The target is an MPN domain-containing protein from Alphaproteobacteria.

Target sequence: MFDNWRAVTDYARAELAGQMTEQARTLYLDGRNQLISEKIQEGTVDTAPLYPREVVRGALEAGASALILIHNHPSGDPTPASADISVTRVVVEAAKVFDISVHDHLIVGRGEVFSMRGRGLL

Starting nanobody, numbered sequentially along the chain: QVQLQESGGGLVQPGGSLRLSCAASGSTSSIKMMGWYRQAPGKQRELVAAITSKGNTYYADSVKGRFTISRDNAKNTVYLQMNSLKPEDTAVYYCTALVYKTLREYWGQGTQVTVSS

This is the structural model for those sequences.
Amino acid sequence: MFDNWRAVTDYARAELAGQMTEQARTLYLDGRNQLISEKIQEGTVDTAPLYPREVVRGALEAGASALILIHNHPSGDPTPASADISVTRVVVEAAKVFDISVHDHLIVGRGEVFSMRGRGLL
Amino acid sequence: QVQLQESGGGLVQPGGSLRLSCAASGSTSSIKMMGWYRQAPGKQRELVAAITSKGNTYYADSVKGRFTISRDNAKNTVYLQMNSLKPEDTAVYYCTALVYKTLREYWGQGTQVTVSS
């Protein structure tokens, strides 16, 4: 279990809640769940910038054993869209081929953070 | 490792102001975020305000417009300016720092803020 979950969600909130466009971040973690690197991807209006190929490429380049996906909804509503759920499942399946775990996908709204793992969507 | 030292708490009347300070020492270049939590008796700790190394800020809805977080990079110190204080702001306020790599939070010992007439 990743035991710094509250700290990570607070960090995500502080960095992303005020963003005016969609931004995605991927936290790449080693086998001890220590942060190796953070990849930031800027989106356009109404489009989450999560591309499974780029997420998995980043994981392989970092030598990651696990990752956490984060993005914001500038609307302030952290409820995942159907596209958010679909892309997450593609990332999970692609990462599984390389024995890389996807710990969570966090969606940042105005002041709330939605955890897909916490809601059983992972 | 990071050590945090809070100061500035105390007793204040409703409508008054206090400024909390938190000085960080140790491996401060690895800090990604500093912030303030508070805990009132019998309640869960809540994040009140945070500032990241990039300068982004967060405020709880209950304090927006009344509290301001700021950072003095030269002194590795974070401040919480608390204006228009209300009795419900009474709590122990804890400074925190989130560090790169471990994603571990370090906590100060806390400072008591009491808002009462």
């Amino acid at each position: 279990m990743f035991d710094n979950w509250r700290a990570v969600t607070d960090y995500a909130r502080a960095e992303l809640a005020g963003q005016m466009t969609e931004q995605a971040r991927t936290l790449y973690l080693d086998g001890r769940n220590q942060l190796i690197s953070e990849k930031i991807q800027e989106g356009t209006v109404d489009t989450a910038p999560l591309y499974p190929r780029e997420v998995v490429r980043g994981a392989l380049e970092a030598g990651a054993s696990a990752l956490i996906l984060i993005h914001n909804h500038p609307s302030g509503d952290p409820t995942p869209a159907s596209a958010d759920i679909s892309v997450t499942r593609v990332v999970v399946e692609a990462a599984k081929v390389f024995d890389i775990s996807v710990h969570d996908h966090l969606i940042v709204g105005r002041g709330e953070v939605f955890s897909m793992r916490g809601r059983g969507l992972l | 490792q990071v050590q945090l030292q809070e100061s500035g708490g105390g007793l204040v009347q409703p409508g008054g102001s206090l400024r909390l300070s938190c000085a960080a020492s140790g491996s401060t270049s690895s800090i990604k975020m500093m912030g303030w939590y508070r805990q009132a008796p019998g309640k869960q700790r809540e994040l009140v305000a945070a500032i990241t190394s990039k300068g982004n800020t967060y405020y709880a809805d209950s304090v927006k417009g009344r509290f301001t977080i700021s950072r003095d990079n030269a002194k590795n110190t974070v401040y919480l300016q608390m204006n228009s204080l209300k009795p419900e702001d009474t709590a122990v306020y804890y400074c925190t720092a989130l560090v790169y790599k471990t994603l571990r939070e370090y906590w100060g010992q806390g400072t008591q803020v009491t808002v009462s007439s």

Every structure and binding effect described here was computed by a model, and none was measured.

## Design 1: R104G

Arg104, in the nanobody's CDR3, only grazed the target's Asn4. Swapping it for glycine left predicted binding unchanged. Gly104 had no steady contact with the target, and the neighboring Glu105 lost touch with the target's Ala7. The arginine had apparently contributed little, and the starting nanobody remained the current lead.

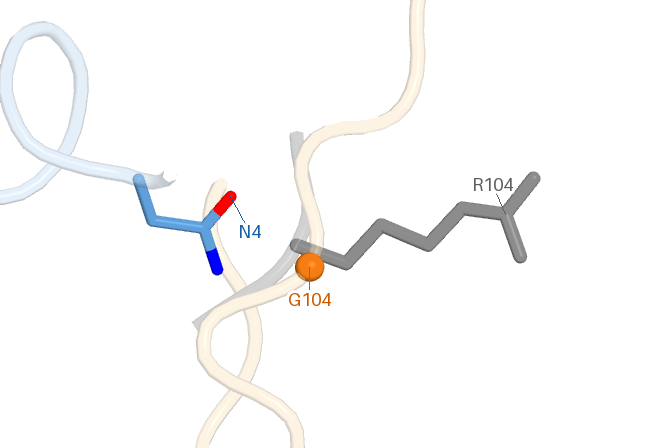
R104G beside the target's Asn4, with the old side chain in gray, the new one in orange and target residues in blue. In every panel, a dashed line is a polar contact in that particular model; some don't hold up in repeat predictions, and the text doesn't count them.

## Design 2: L103E

Leu103, also in CDR3, lay against the target's Phe2, Asn4 and Leu35, and made a backbone hydrogen bond to Asn4. With glutamate in its place, the nanobody was less likely to bind, by the model. The complex could not be modelled reliably, but a carboxylate is costly to pull out of water and probably made a poor neighbor for Phe2 and Leu35.

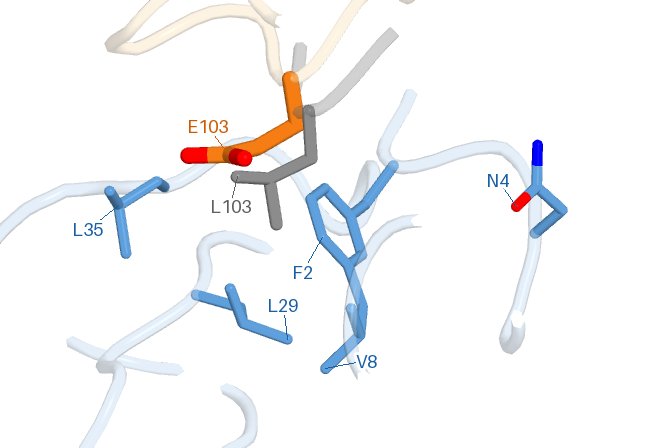
L103E with the target's Phe2, Asn4, Val8, Leu29 and Leu35.

## Design 3: Y100I

This swap put isoleucine in place of CDR3's Tyr100, which rested on Leu35 in a target loop. The predicted effect was neutral, so the tyrosine stayed.

Ile100 touched both Leu35 and Tyr11 of the target. Nearby, the binder's Leu98 picked up the target's Ala7, and its Leu103 picked up Val8. The aromatic ring seemed dispensable, although the extra contacts brought no evident benefit.

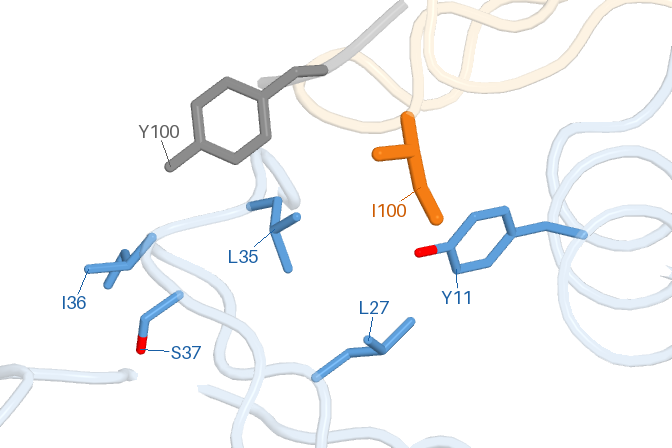
Y100I with the target's Tyr11, Leu27 and Leu35.

## Design 4: M33L

Met33 in CDR1 sat against Asp10 and Tyr11 on a target helix. Replacing it with leucine was expected to reduce affinity sharply. The model found no dependable arrangement for the pair. Both side chains are hydrophobic, so shape is the likelier cause: methionine is slender and flexible, whereas leucine branches and may not fit the same space.

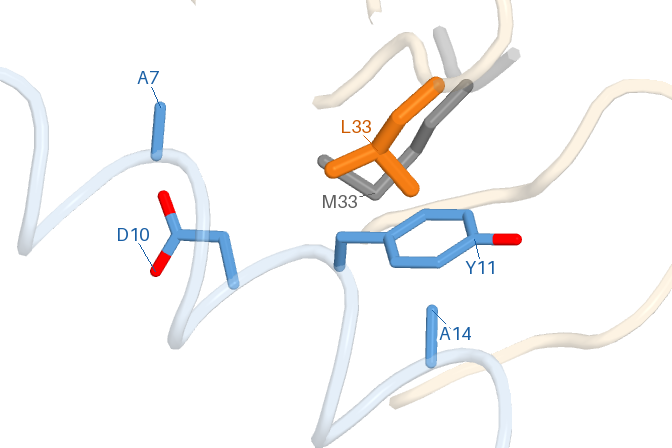
M33L with the target's Ala7, Asp10, Tyr11 and Ala14.

## Design 5: A50G

Ala50 in CDR2 made only glancing contact with the target's Ala14. Changing it to glycine had a negative predicted effect and left the binding mode uncertain. So faint a contact does not explain the loss well. The methyl group may have supported neighboring binder side chains, or glycine may have made the backbone too flexible.

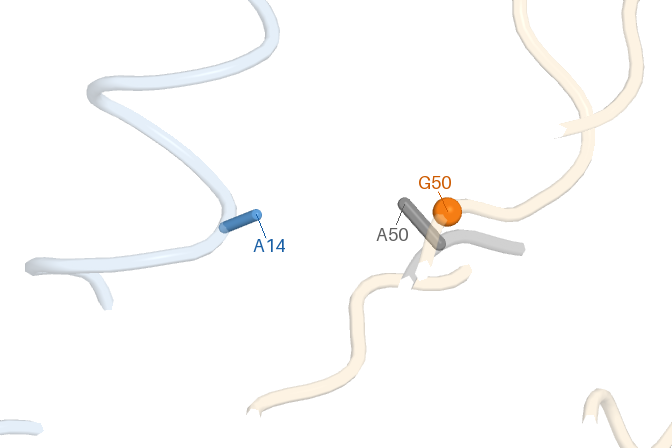
A50G next to the target's Ala14.

## Design 6: Y58Q

Here glutamine replaced Tyr58, a CDR2 residue that leaned on Arg13 and Ala14 of the target helix. Predicted binding was greatly reduced, and no trustworthy placement of the nanobody emerged. A tyrosine ring offers a broad, flat face to an alanine methyl and the long stem of an arginine. The smaller, polar glutamine probably could not cover that surface.

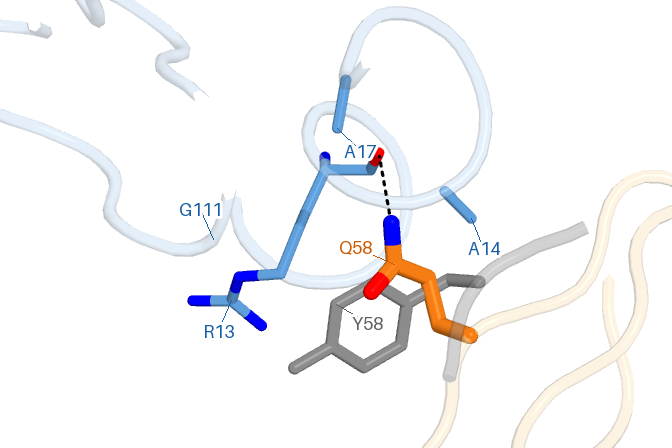
Y58Q with the target's Arg13, Ala14, Ala17 and Gly111.

## Design 7: Y100N

The binder's Tyr100, with its contact to the target's Leu35, was next exchanged for asparagine. By the model, this design was about as likely to bind as the current lead, which was kept. Asn100 hardly reached Leu35. Since a small polar residue did as well as the ring, tyrosine was probably adding little here.

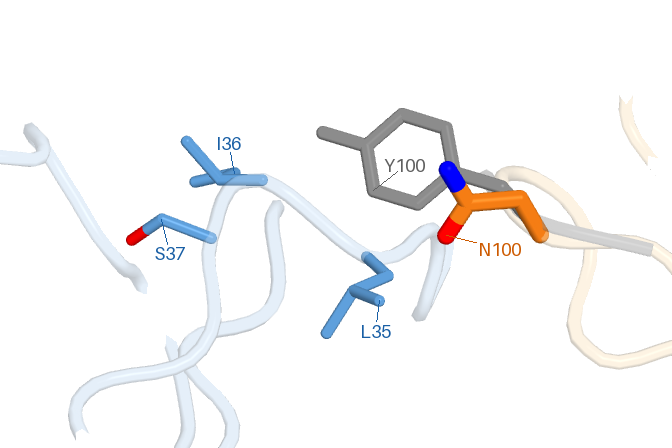
Y100N with the target's Leu35, Ile36 and Ser37.

## Design 8: M33R

Arginine took the place of the binder's Met33, which had been in contact with the target's Asp10 and Tyr11. The predicted effect was strongly negative, and the model could not settle on a binding mode. Pairing an arginine with Asp10 might look attractive, but its bulky, charged tip needs room. Together with the leucine result, this suggested a snug site that suits methionine in particular.

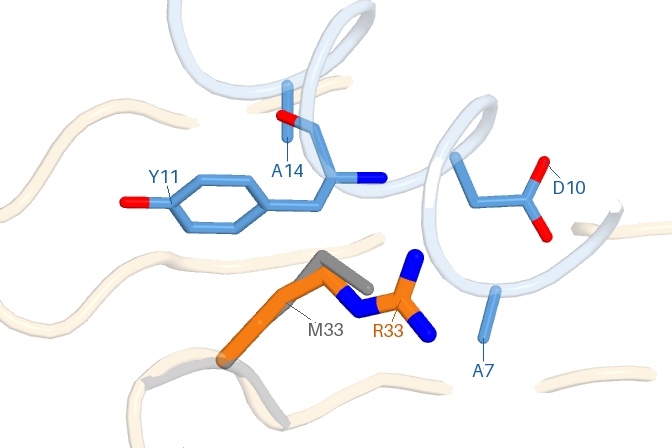
M33R laid onto the earlier design's pose, with the target's Ala7, Asp10, Tyr11 and Ala14.

## Design 9: T52H

Thr52 in CDR2 nestled against the target's Ala14 and Glu15 and formed a hydrogen bond with Glu15. A histidine at this position made the nanobody much less likely to bind, by the model. The resulting structure was too uncertain to read contacts from. Histidine can donate a hydrogen bond too, but its ring was probably too large to sit so close to the helix.

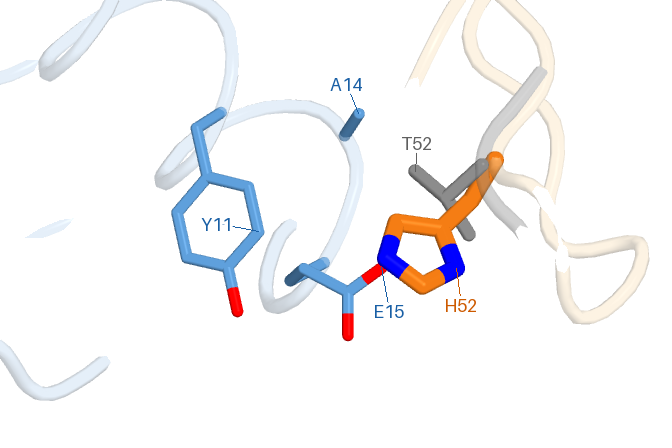
T52H with the target's Tyr11, Ala14 and Glu15.

## Design 10: K32R

Lys32 of CDR1, which lay along the target's Tyr11, became arginine. Predicted binding stayed about the same, and the swap was not kept. Arg32 made a hydrogen bond to Tyr11 and a salt bridge with the target's Glu38. These may only have offset the cost of immobilizing a long side chain and displacing water from it.

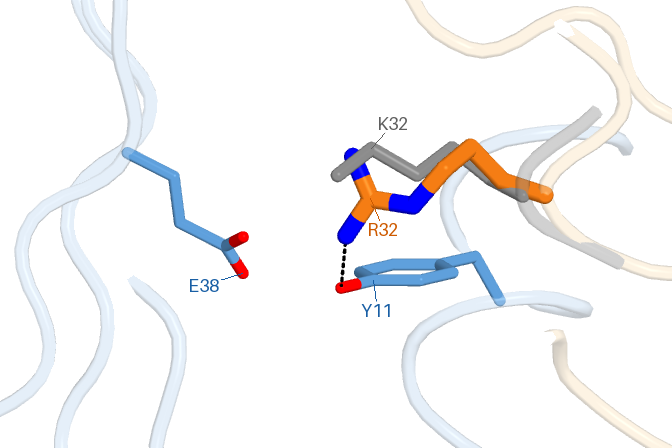
K32R with the target's Tyr11 and Glu38.

## Design 11: K54R

In CDR2, Lys54 held its positive charge close to another, the target's Arg25. Swapping it for arginine improved predicted binding, and this design became the current lead.

Arg54 was still near Arg25, but it also lay against the target's Glu15 and formed a salt bridge with it. Arginine's longer reach and broad charged head likely let it engage an acidic partner that lysine had missed.

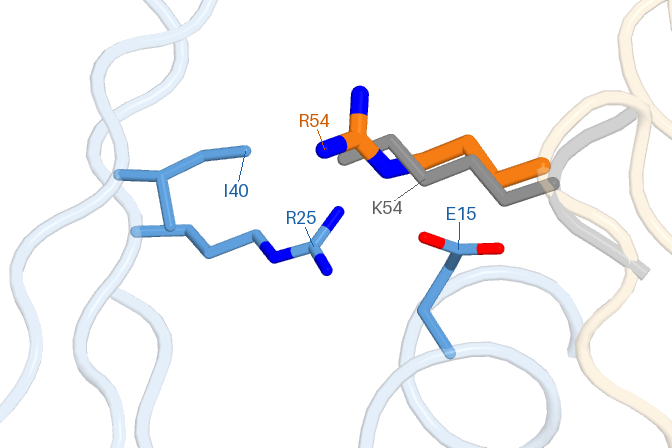
K54R with the target's Glu15, Arg25 and Ile40.

## Design 12: Y100L

With K54R in place, the binder's Tyr100, still resting on the target's Leu35, was changed to leucine. The swap was expected to enhance affinity, and the current lead now carried K54R+Y100L.

Leu100 touched the target's Tyr11 as well as Leu35, and the rest of CDR3 adjusted. Leu98 gained the target's Ala7 while Glu105 lost it. Leu103 lay against Asn4 but gave up its backbone hydrogen bond to that residue and its contact with Phe2.

Isoleucine had reached the same target residues from position 100 without a gain, so the contacts alone do not explain the result. Leucine's shape may have fitted better, though it was also tested in a different background.

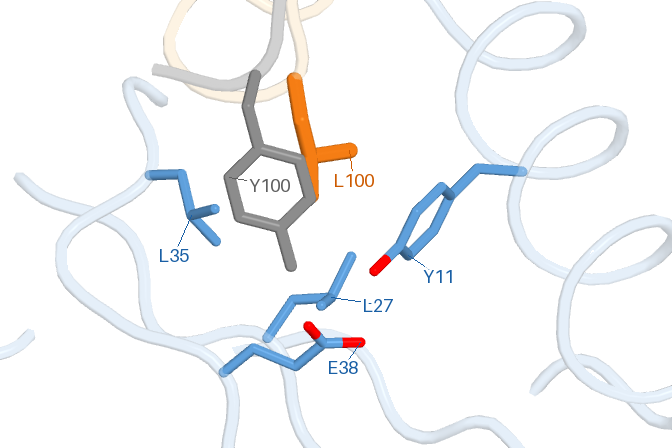
Y100L with the target's Tyr11, Leu27, Leu35 and Glu38.

## Design 13: T52S

Serine removed a methyl group from the binder's Thr52, which touched the target's Ala14 and hydrogen-bonded to Glu15. There was no real change in predicted binding, and threonine was retained.

Ser52 kept the hydrogen bond and stayed against Glu15. It no longer reached Ala14, nor did the binder's Tyr58, and Arg54 lay less closely on Glu15. A small side chain with a hydroxyl seemed to matter more than the methyl.

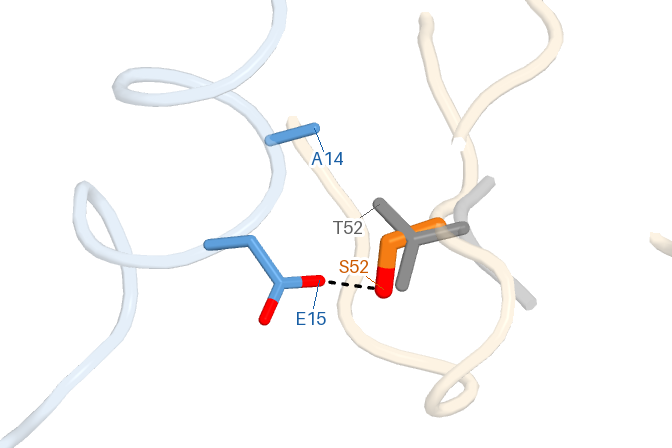
T52S with the target's Ala14 and Glu15.

## Design 14: Y58M

The binder's Tyr58, covering the target's Arg13 and Ala14, was swapped for methionine. Predicted binding was reduced.

Met58 still touched both residues and added the target's Asp10. Over in CDR3, Leu103 regained the target's Phe2 and the backbone hydrogen bond to Asn4, but lost its snug contact with Asn4 and Val8. With glutamine also falling short at position 58, the likely lesson was that a flexible chain cannot replace a rigid ring there, even when it reaches the same neighbors.

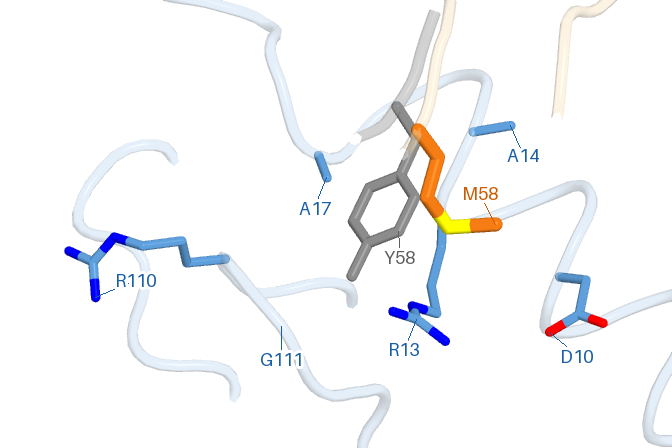
Y58M with the target's Asp10, Arg13, Ala14, Ala17 and Arg110.

## Design 15: K101R

Lys101 in CDR3 was hydrogen-bonded to the target's Leu35, backbone to backbone. Arginine here had a neutral predicted effect, leaving the current lead as it was.

Arg101 preserved that bond and also hydrogen-bonded to the Leu35 backbone through its side chain, while the binder's Leu103 recovered its backbone bond to the target's Asn4. Position 101 probably worked mainly through its main chain, which lysine and arginine supply equally.

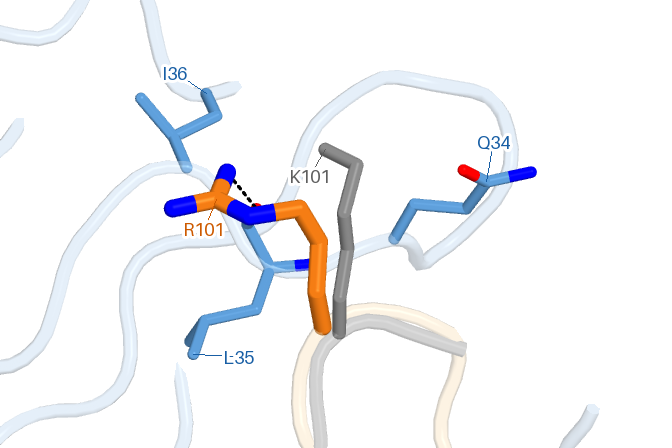
K101R with the target's Gln34, Leu35 and Ile36.

## Design 16: L103F

In the current lead, the binder's Leu103 sat against the target's Asn4 and Val8. Phenylalanine in its place made the nanobody far more likely to bind, by the model, and the current lead became K54R+Y100L+L103F.

Phe103 kept those neighbors and also reached the target's Phe2 and Leu35, along with Leu27 and Leu29 in a strand. The binder's Glu105 returned to the target's Ala7. The ring appeared to fill a hydrophobic pocket that leucine had only partly occupied, which would also explain why glutamate fared poorly here.

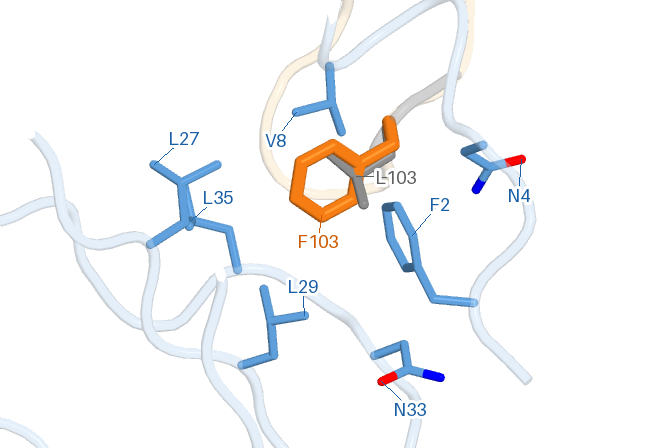
L103F with the target's Phe2, Asn4, Val8, Leu27, Leu29 and Leu35.

## Design 17: T52D

Aspartate replaced the binder's Thr52, the residue that touched the target's Ala14 and Glu15 and hydrogen-bonded to the latter. The predicted effect was negative, so the swap was dropped.

Asp52 pressed a negative charge against Glu15, and the binder's Asn56 lost its own hydrogen bond to that glutamate. Arg54 also lost a hydrogen bond to the target's Tyr11 and a salt bridge with Glu38, both present in the current lead. The binder's Lys32, Met33 and Tyr58 gained contacts with the target's Tyr11, Ala14 and Ala17, respectively, but these probably could not offset the repulsion and the disrupted polar network.

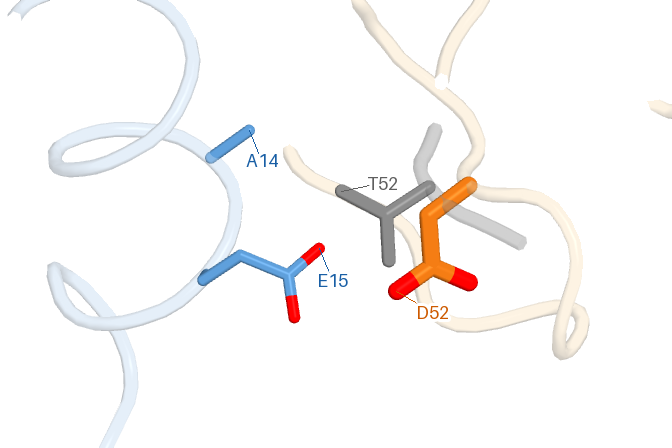
T52D with the target's Ala14 and Glu15.

## What this target wants

The best design overall was K54R+Y100L+L103F. Its predicted binding was greatly improved over the starting nanobody, and its interface was modelled with confidence.

Final sequence: QVQLQESGGGLVQPGGSLRLSCAASGSTSSIKMMGWYRQAPGKQRELVAAITSRGNTYYADSVKGRFTISRDNAKNTVYLQMNSLKPEDTAVYYCTALVLKTFREYWGQGTQVTVSS

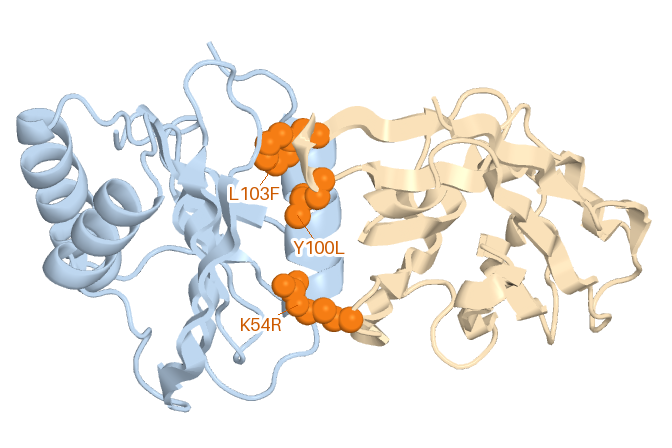
The whole final complex, with the target in pale blue, the binder in pale orange and the side chains that differ from the start as orange spheres.

The predictions favored a large hydrophobic ring at binder position 103, in the pocket lined by the target's Phe2, Val8, Leu27, Leu29 and Leu35. Nearby, leucine did best at binder position 100, against the target's Tyr11 and Leu35, although that position was tolerant. The binder's residue 101 held on to Leu35 through its backbone.

Along the target helix, the model preferred methionine at binder position 33 against Asp10 and Tyr11, tyrosine at 58 over Arg13 and Ala14, and alanine over glycine at 50. The target's Glu15 was best served by hydrogen-bond donors and positive charge: threonine or serine at binder position 52, Asn56 beside it, and arginine at 54, which also reached the target's Tyr11 and Glu38.

The binder's framework contributed too, with Tyr37 and Leu47 at the target's Asp10 and Asp61 in a salt bridge with Arg110, but these positions were never varied.

The predictions argued against an acidic side chain at binder position 52 or 103, a bulky one at 52, a branched or charged replacement for Met33, and loss of the ring at 58. Extra polar contacts at 32 and 101 made no appreciable difference. The largest predicted gain came from filling the target's hydrophobic pocket while leaving the close fit along its helix intact.